The target was an IrrE N-terminal-like domain-containing protein from Microbacteriaceae.

Target sequence: MGSYEPEAHLDALGVQLVEYPLRASNGLYVDDVRTVLVRPRLKKIHRRSVLAHEAAHAEARHRDVGLLLPKLEHFADLTAARRLIDAELLDDLRKWRHDPAEWCVELAVTPHLLRVYLAAS

Starting nanobody, numbered sequentially along the chain: QVQLQESGGGLVQPGGSLRLSCAASGSTIIGKAMGWYRQAPGKQREPVAISLTADRSEYAEPVKGRFTISRDNAQNKVYLQMNSLKPEDTAVYYCWLPGGGLRDKSWGQGTQVTVSS

Folding the sequences together gives this model.
Amino acid sequence: MGSYEPEAHLDALGVQLVEYPLRASNGLYVDDVRTVLVRPRLKKIHRRSVLAHEAAHAEARHRDVGLLLPKLEHFADLTAARRLIDAELLDDLRKWRHDPAEWCVELAVTPHLLRVYLAAS
Amino acid sequence: QVQLQESGGGLVQPGGSLRLSCAASGSTIIGKAMGWYRQAPGKQREPVAISLTADRSEYAEPVKGRFTISRDNAQNKVYLQMNSLKPEDTAVYYCWLPGGGLRDKSWGQGTQVTVSS
């Protein structure tokens, strides 16, 4: 398991975390108020991945995060994936396991972020 | 030290309207996320609305289209306009703004809203 903890990272950045029932997404970073909103009651792995993505926006001070800026969303996904995924563990899993769903469980990451990571490798 | 004072609650018939006000002192509301939570008897405090910027707000699904949050930066106040009130809106309404830590919030004392025939 990697040592990256998204909530600790947000705290170090001085970013407030608010659980809010968003309609269109599972997370949202708003730079003007240095705040991440996250949908309540997300499963642990899903929440971890969402917060890592939003922390990437917060660290970069992105002001217009959404569908209109797809390269900023890709940057956030790739940054999150690289922080969450233990590359050595993934290499071992690829050698000895045939089911990518098992990889996501062992890596504690969503299938989406795993796909982003693999496409960039 | 931030002090928050809610007002504007009361007893209203279903379909009625109320405007809640929250006055902040000890800190500016400018550059801060602010909002309203509510707590019905026996239930956990739940979000109602959050003001993120002058032009950006989010609303909980049960109140969307009926409630409007706004702010007056010059008077250091935030408002909640509540229209088409329903009995399920009965609760103590609290305003909040960020504290110093990741999840810290400063809360007011709350204002009671009762929607009843």
């Amino acid at each position: 398991m990697g040592s990256y903890e998204p909530e600790a990272h947000l705290d170090a950045l001085g970013v407030q975390l608010v659980e809010y029932p968003l309609r269109a997404s599972n997370g949202l970073y708003v730079d003007d108020v240095r705040t991440v909103l996250v949908r309540p009651r997300l499963k642990k792995i899903h929440r971890r991945s969402v917060l890592a993505h939003e922390a990437a926006h917060a660290e970069a001070r992105h002001r217009d995060v959404g569908l209109l800026l797809p390269k900023l969303e890709h940057f956030a996904d790739l940054t999150a994936a690289r922080r969450l995924i233990d590359a050595e563990l993934l290499d071992d899993l690829r050698k000895w396991r045939h089911d990518p769903a098992e990889w996501c469980v062992e890596l504690a990451v969503t299938p989406h972020l795993l796909r982003v990571y693999l496409a960039a490798s | 030290q931030v002090q928050l004072q809610e007002s504007g609650g009361g007893l209203v018939q279903p379909g009625g309207s109320l405007r809640l006000s929250c006055a902040a002192s000890g800190s500016t509301i400018i550059g801060k996320a602010m909002g309203w939570y509510r707590q019905a008897p026996g239930k956990q405090r739940e979000p109602v609305a959050i003001s993120l910027t002058a032009d950006r707000s989010e609303y909980a699904e049960p109140v969307k289209g009926r409630f409007t949050i706004s702010r007056d930066n010059a008077q250091n106040k935030v408002y909640l306009q509540m229209n088409s009130l329903k009995p399920e809106d009965t609760a103590v309404y609290y305003c909040w703004l960020p504290g110093g830590g990741l999840r810290d919030k400063s809360w007011g004392q709350g204002t009671q809203v009762t929607v009843s025939s």

All structures and binding outcomes here were computed rather than measured, and reflect how a model judged each mutant's interface.

## Mutant 1: A33I

Let's begin with A33I, in CDR1, where the alanine rested against target V33. The change was predicted to hurt binding relative to the starting nanobody, our first reference. The mutant could not be placed reliably on the target, so the idea that isoleucine crowded the site is only a guess.

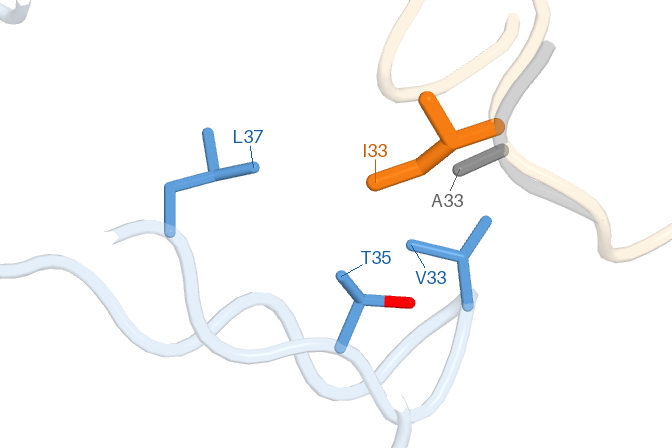
A33I near target V33, T35 and L37, with the old side chain gray, the new one orange and target residues blue. The close-ups each come from a single predicted structure, whose polar contacts are dashed; the text goes by what most predictions agree on, which may be fewer bonds.

## Mutant 2: A33R/I50T

A33R/I50T altered the same alanine along with I50 in CDR2, which lay against target Y20. Computationally, this mutant bound far less favorably than the reference. Again no trustworthy pose emerged. A long, charged side chain beside a valine could have been responsible, as could less hydrophobic cover for the tyrosine.

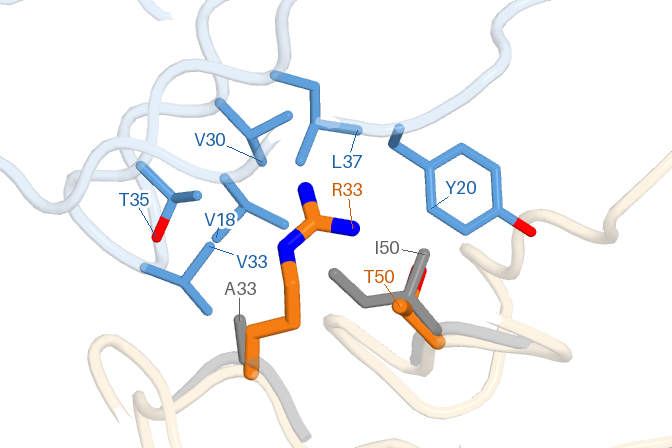
A33R/I50T laid onto the reference pose, with target V18, Y20, V30, V33, T35 and L37.

## Mutant 3: L52I

L52, in CDR2, sat on the target's strand residues V30 and L37. Introducing L52I gave a steep decline in predicted binding. There was no dependable pose to inspect, but the change only moves a branch closer to the backbone, which suggests a problem of shape in these surroundings.

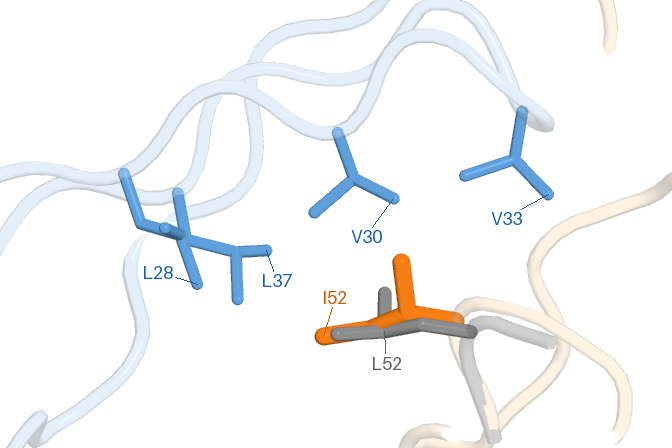
L52I laid onto the reference pose, with target L28, V30, V33 and L37.

## Mutant 4: Y59P

Y59, in CDR2, hydrogen-bonded through its backbone to target Y20. Y59P yielded a tighter predicted binder and became the reference. The proline lost that bond and only grazed Y20, so the contacts don't explain the gain. Perhaps its ring stiffened the backbone in a useful shape.

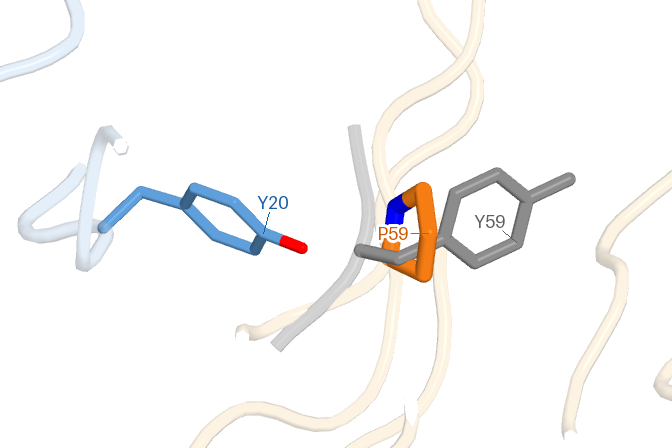
Y59P beside target Y20.

## Mutant 5: T53N/D104L

T53 in CDR2 leaned on target D32, while D104 in CDR3 brushed target Q16. The T53N/D104L mutant was a weaker predicted binder than the reference. N53 made a hydrogen bond to D32, but L104 found no lasting partner. Binder L102 also left target D11, and binder R103 lost its salt bridge to target E7. CDR3 may have been unsettled, though neither change can be blamed alone.

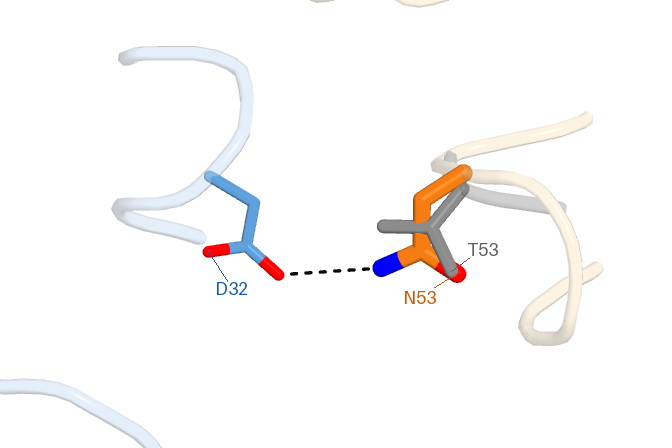
T53N beside target D32.

## Mutant 6: G31D/L102E

Consider G31D/L102E. G31 in CDR1 skimmed target D32 and V33, and L102 in CDR3 lay against target D11 and Q16. The pair left predicted binding about the same and was not kept. D31 remained peripheral, E102 held no steady contact, and the R103 salt bridge disappeared, while binder P98 gained target V18. Either that gain compensated, or the leucine and the salt bridge had contributed little.

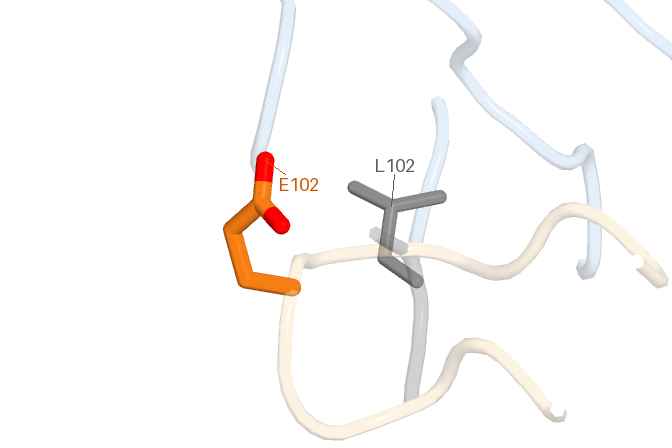
L102E, with the old binder laid onto the new pose and no target residue near enough to draw.

## Mutant 7: K32S/I50M

K32 in CDR1 only just reached target V33, and binder I50 rested on target Y20. In the model, the binder carrying K32S/I50M compared very unfavorably with the reference. S32 stayed marginal, M50 kept Y20 and added target L37, and binder G99 gained a backbone hydrogen bond to target Q16. The L102 contact with target D11 and the R103 salt bridge were lost, but mutant 6 had tolerated that. The contacts therefore explain little; possibly flexible methionine fitted less well than compact isoleucine.

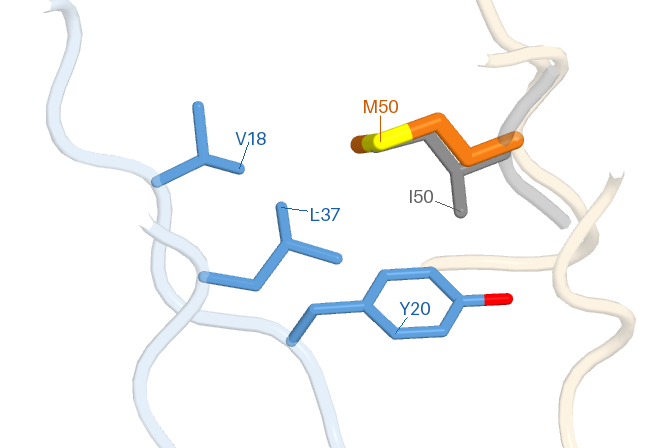
I50M with target V18, Y20 and L37.

## Mutant 8: L102F/D104E

In CDR3, L102 touched target D11 and Q16, and D104 grazed Q16. Putting in L102F/D104E improved predicted binding, and both changes joined Y59P in the reference. F102 spread over target E7, L10 and D11 on a helix, plus V15 and L17. Its backbone hydrogen-bonded to Q16 and to the backbone of L17, and the backbone of binder E104 also bonded to Q16. The broad ring plausibly filled the space between helix and strand, although neither change was tested alone.

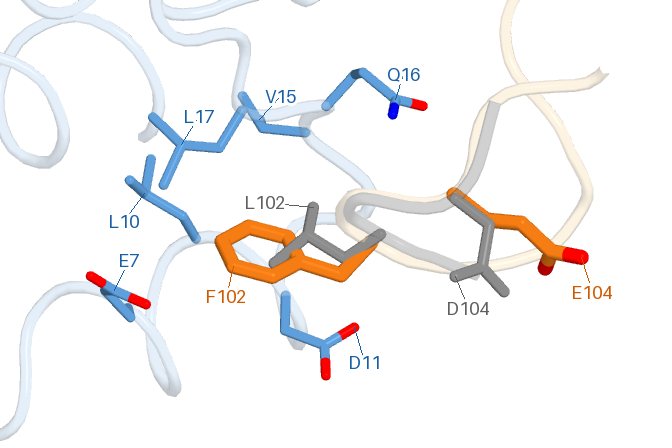
L102F/D104E with target E7, L10, D11, V15, Q16 and L17.

## Mutant 9: K32E

Binder K32 still made only glancing contact with target V33. K32E, applied to the new reference, yielded a looser binder in the prediction. The glutamate was just as peripheral. Framework Y37 lost a hydrogen bond to the backbone of target E19, while binder R56 and P98 picked up target L28 and V18, respectively. Reversing the charge near the loop bearing target D32 may have been unfavorable, though no direct repulsion appeared.

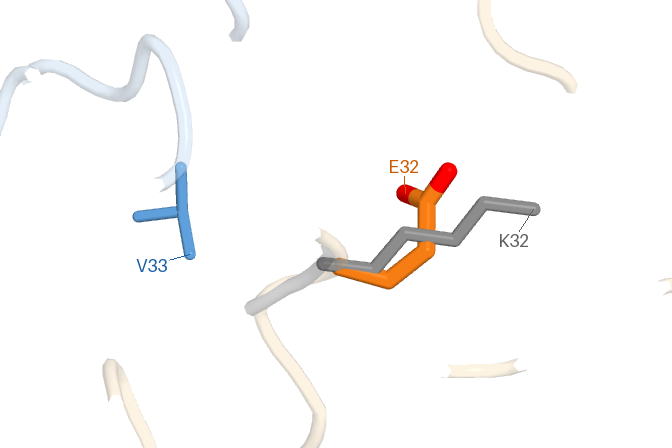
K32E beside target V33.

## Mutant 10: A33V

Binder A33 sat against target V33, as it had from the start. The A33V mutant was essentially no different from the reference in predicted binding and was set aside. The valine added target T35, but binder L52 lost target V30 and binder Y37 lost its bond to target E19. Gains and losses may have cancelled.

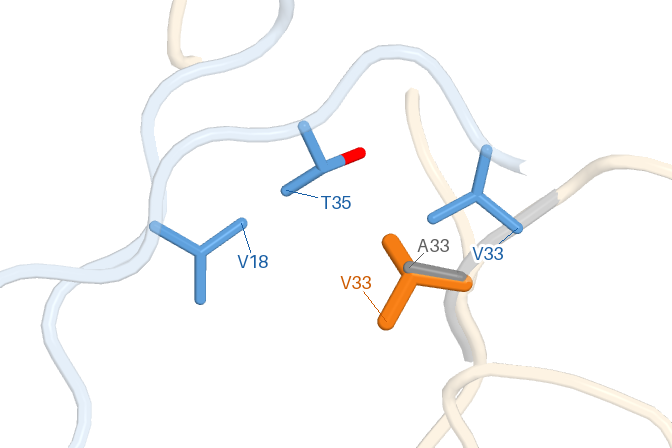
A33V with target V18, V33 and T35.

## Mutant 11: A33V/L52I

Now take A33V/L52I, which changed both the alanine on target V33 and the leucine on target V30 and L37. The pair was predicted to help binding and was carried forward. The valine again reached target V33 and T35, and this time I52 held both V30 and L37. Binder E58 gained target R23 and binder G101 made a backbone hydrogen bond to target Q16, while the Y37 bond and T53's packing against target D32 were lost.

Since A33V alone was neutral, L52I made the difference here, despite its large cost in mutant 3. Positions 33 and 52 probably fitted the patch jointly, though the changes kept in between could also have mattered.

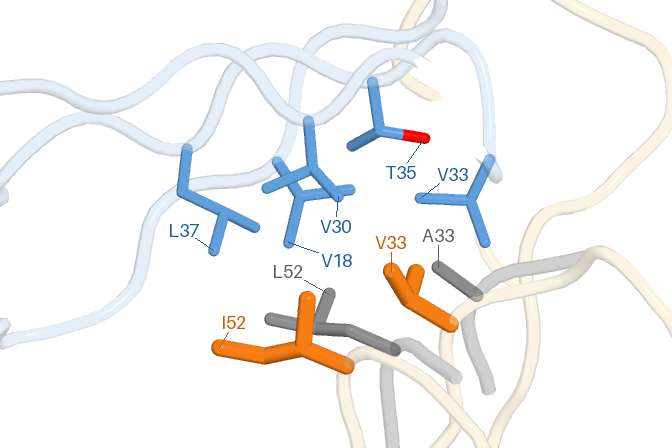
A33V/L52I with target V18, V30, V33, T35 and L37.

## Mutant 12: P98Y/E104D

In CDR3, P98 rested on target Q16, which E104 now only brushed. By computation, the P98Y/E104D binder bound less favorably than the reference. Y98 touched target Q16 and V18, and D104 remained marginal. However, binder W96 lost V18, and F102 lost target V15 and its backbone pairing with target L17. The tyrosine may have displaced the tryptophan, or the loop may have needed proline's rigidity; the shorter acid could also have contributed.

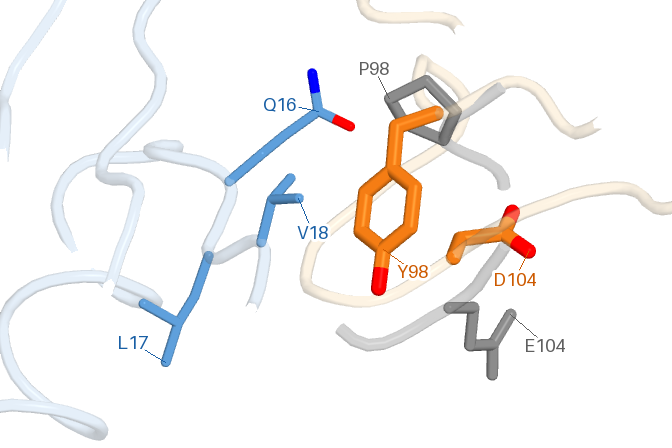
P98Y/E104D with target Q16, L17 and V18.

## Mutant 13: T53S/E58R

In CDR2, T53 skimmed target V30, D32 and V33. E58 lay against target Y20 and R23, hydrogen-bonding to Y20 through its own backbone and also to the backbone of R23. Introducing T53S/E58R brought a large drop in predicted binding. S53 had no stable contact. R58 kept Y20 but lost R23, as did binder K64, although binder R56 gained a salt bridge to target D64. Placing a positive charge beside target R23 is a likely cause, but the serine's share is unknown.

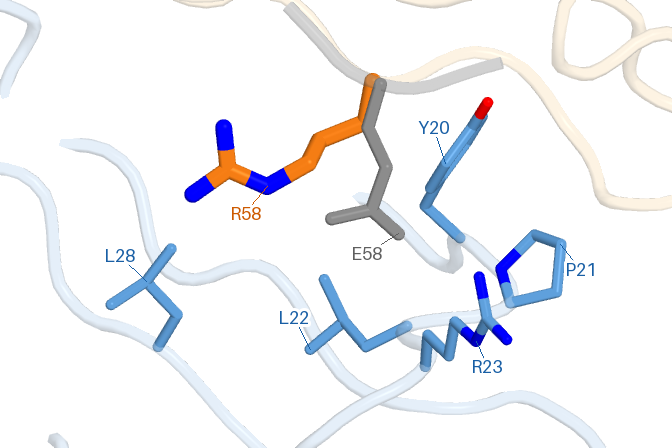
E58R with target Y20, P21, L22, R23 and L28.

## Mutant 14: R56K/E58L

R56 in CDR2 lightly touched target L28 and V30, while E58 held target Y20 and R23. R56K/E58L produced a looser predicted binder than the reference. K56 merely grazed target V65. L58 kept the backbone bond to Y20 and contacted target Y20, L22 and R23, but made no hydrogen bond to the R23 backbone. Together with mutant 13, this suggests that glutamate's polar end mattered, though both tests included a second change.

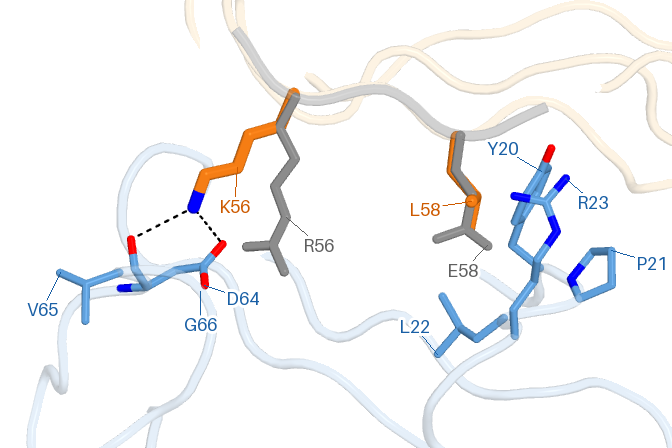
R56K/E58L with target Y20, L22, R23, D64 and V65 among the residues drawn.

## Mutant 15: F102Q/E104L

Binder F102 covered target E7, L10, D11, V15 and L17, and E104 brushed target Q16. The F102Q/E104L mutant was modelled as a weaker binder than the reference. Neither new residue kept a steady contact. Binder G101 lost its bond to Q16, and R103 lost both E7 and L17. The ring had probably anchored this stretch of CDR3, although leucine at 104 also featured in the decline of mutant 5.

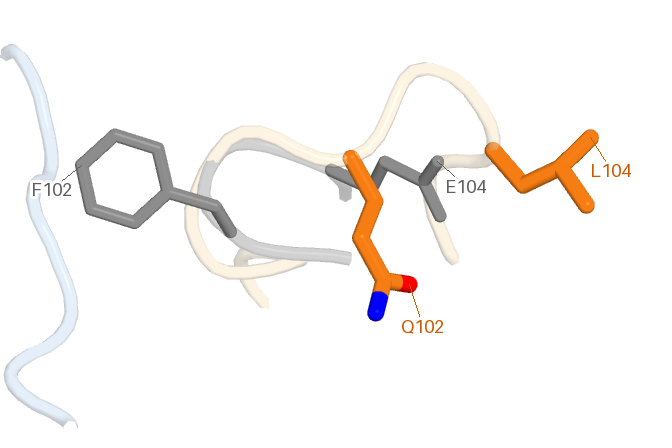
F102Q/E104L, with the old binder laid onto the new pose and no target residue near enough to draw.

## Mutant 16: G99Y

Let's turn to G99Y, at a CDR3 glycine that just reached target Q16. It made no appreciable difference to predicted binding, and the reference stood. The tyrosine formed no lasting contact with the target, presumably because it pointed into solvent.

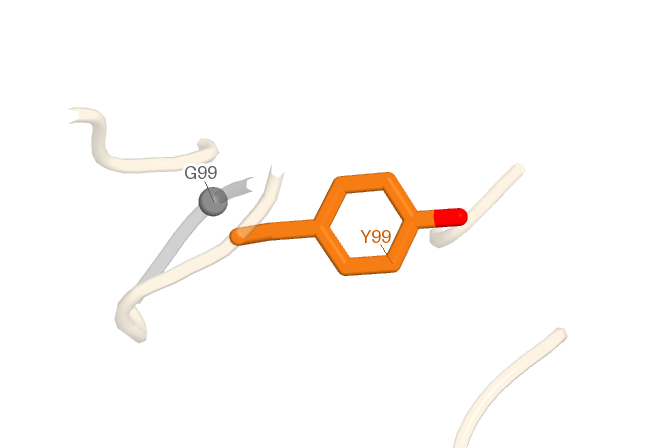
G99Y, with no target residue near enough to draw.

## The final design and what the target wants

The best design was mutant 11, carrying A33V/L52I/Y59P/L102F/D104E. It was predicted to bind far better than the starting nanobody, with a confidently modelled interface.

Final sequence: QVQLQESGGGLVQPGGSLRLSCAASGSTIIGKVMGWYRQAPGKQREPVAISITADRSEPAEPVKGRFTISRDNAQNKVYLQMNSLKPEDTAVYYCWLPGGGFREKSWGQGTQVTVSS

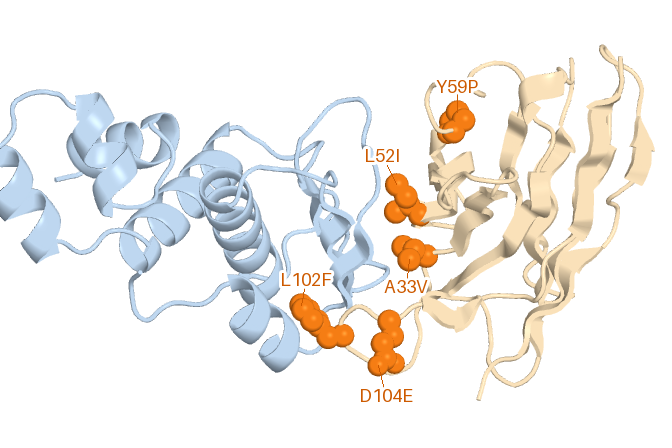
The final complex, with the target pale blue, the binder pale orange and side chains that differ from the start as orange spheres.

The predictions favored compact, branched hydrophobic side chains over the target's strands and the adjoining loops. Binder V33 sat on target V33 and T35, I52 on target V30 and L37, and I50 on target Y20. Fit depended on context: valine at 33 was neutral until paired with I52, which had itself been harmful in the starting design.

Around target Y20 and R23, they favored glutamate at binder position 58, able both to pack and to hydrogen-bond, and proline at 59. Framework P47, A60 and K64 supplied further contacts. In CDR3, they favored an aromatic ring at 102, introduced with glutamate at 104, spanning the target's helix and strand while its backbone paired with target L17. Binder W96 on target V18, P98 and G101 on target Q16, and R103 on target E7 completed that side.

The predictions argued against anything larger than valine at binder position 33 and against an acid at 32. With less certainty, because the changes came in pairs, they also argued against replacing I50 or P98, putting arginine or leucine at 58, placing leucine at 104, or trading F102 for a polar residue.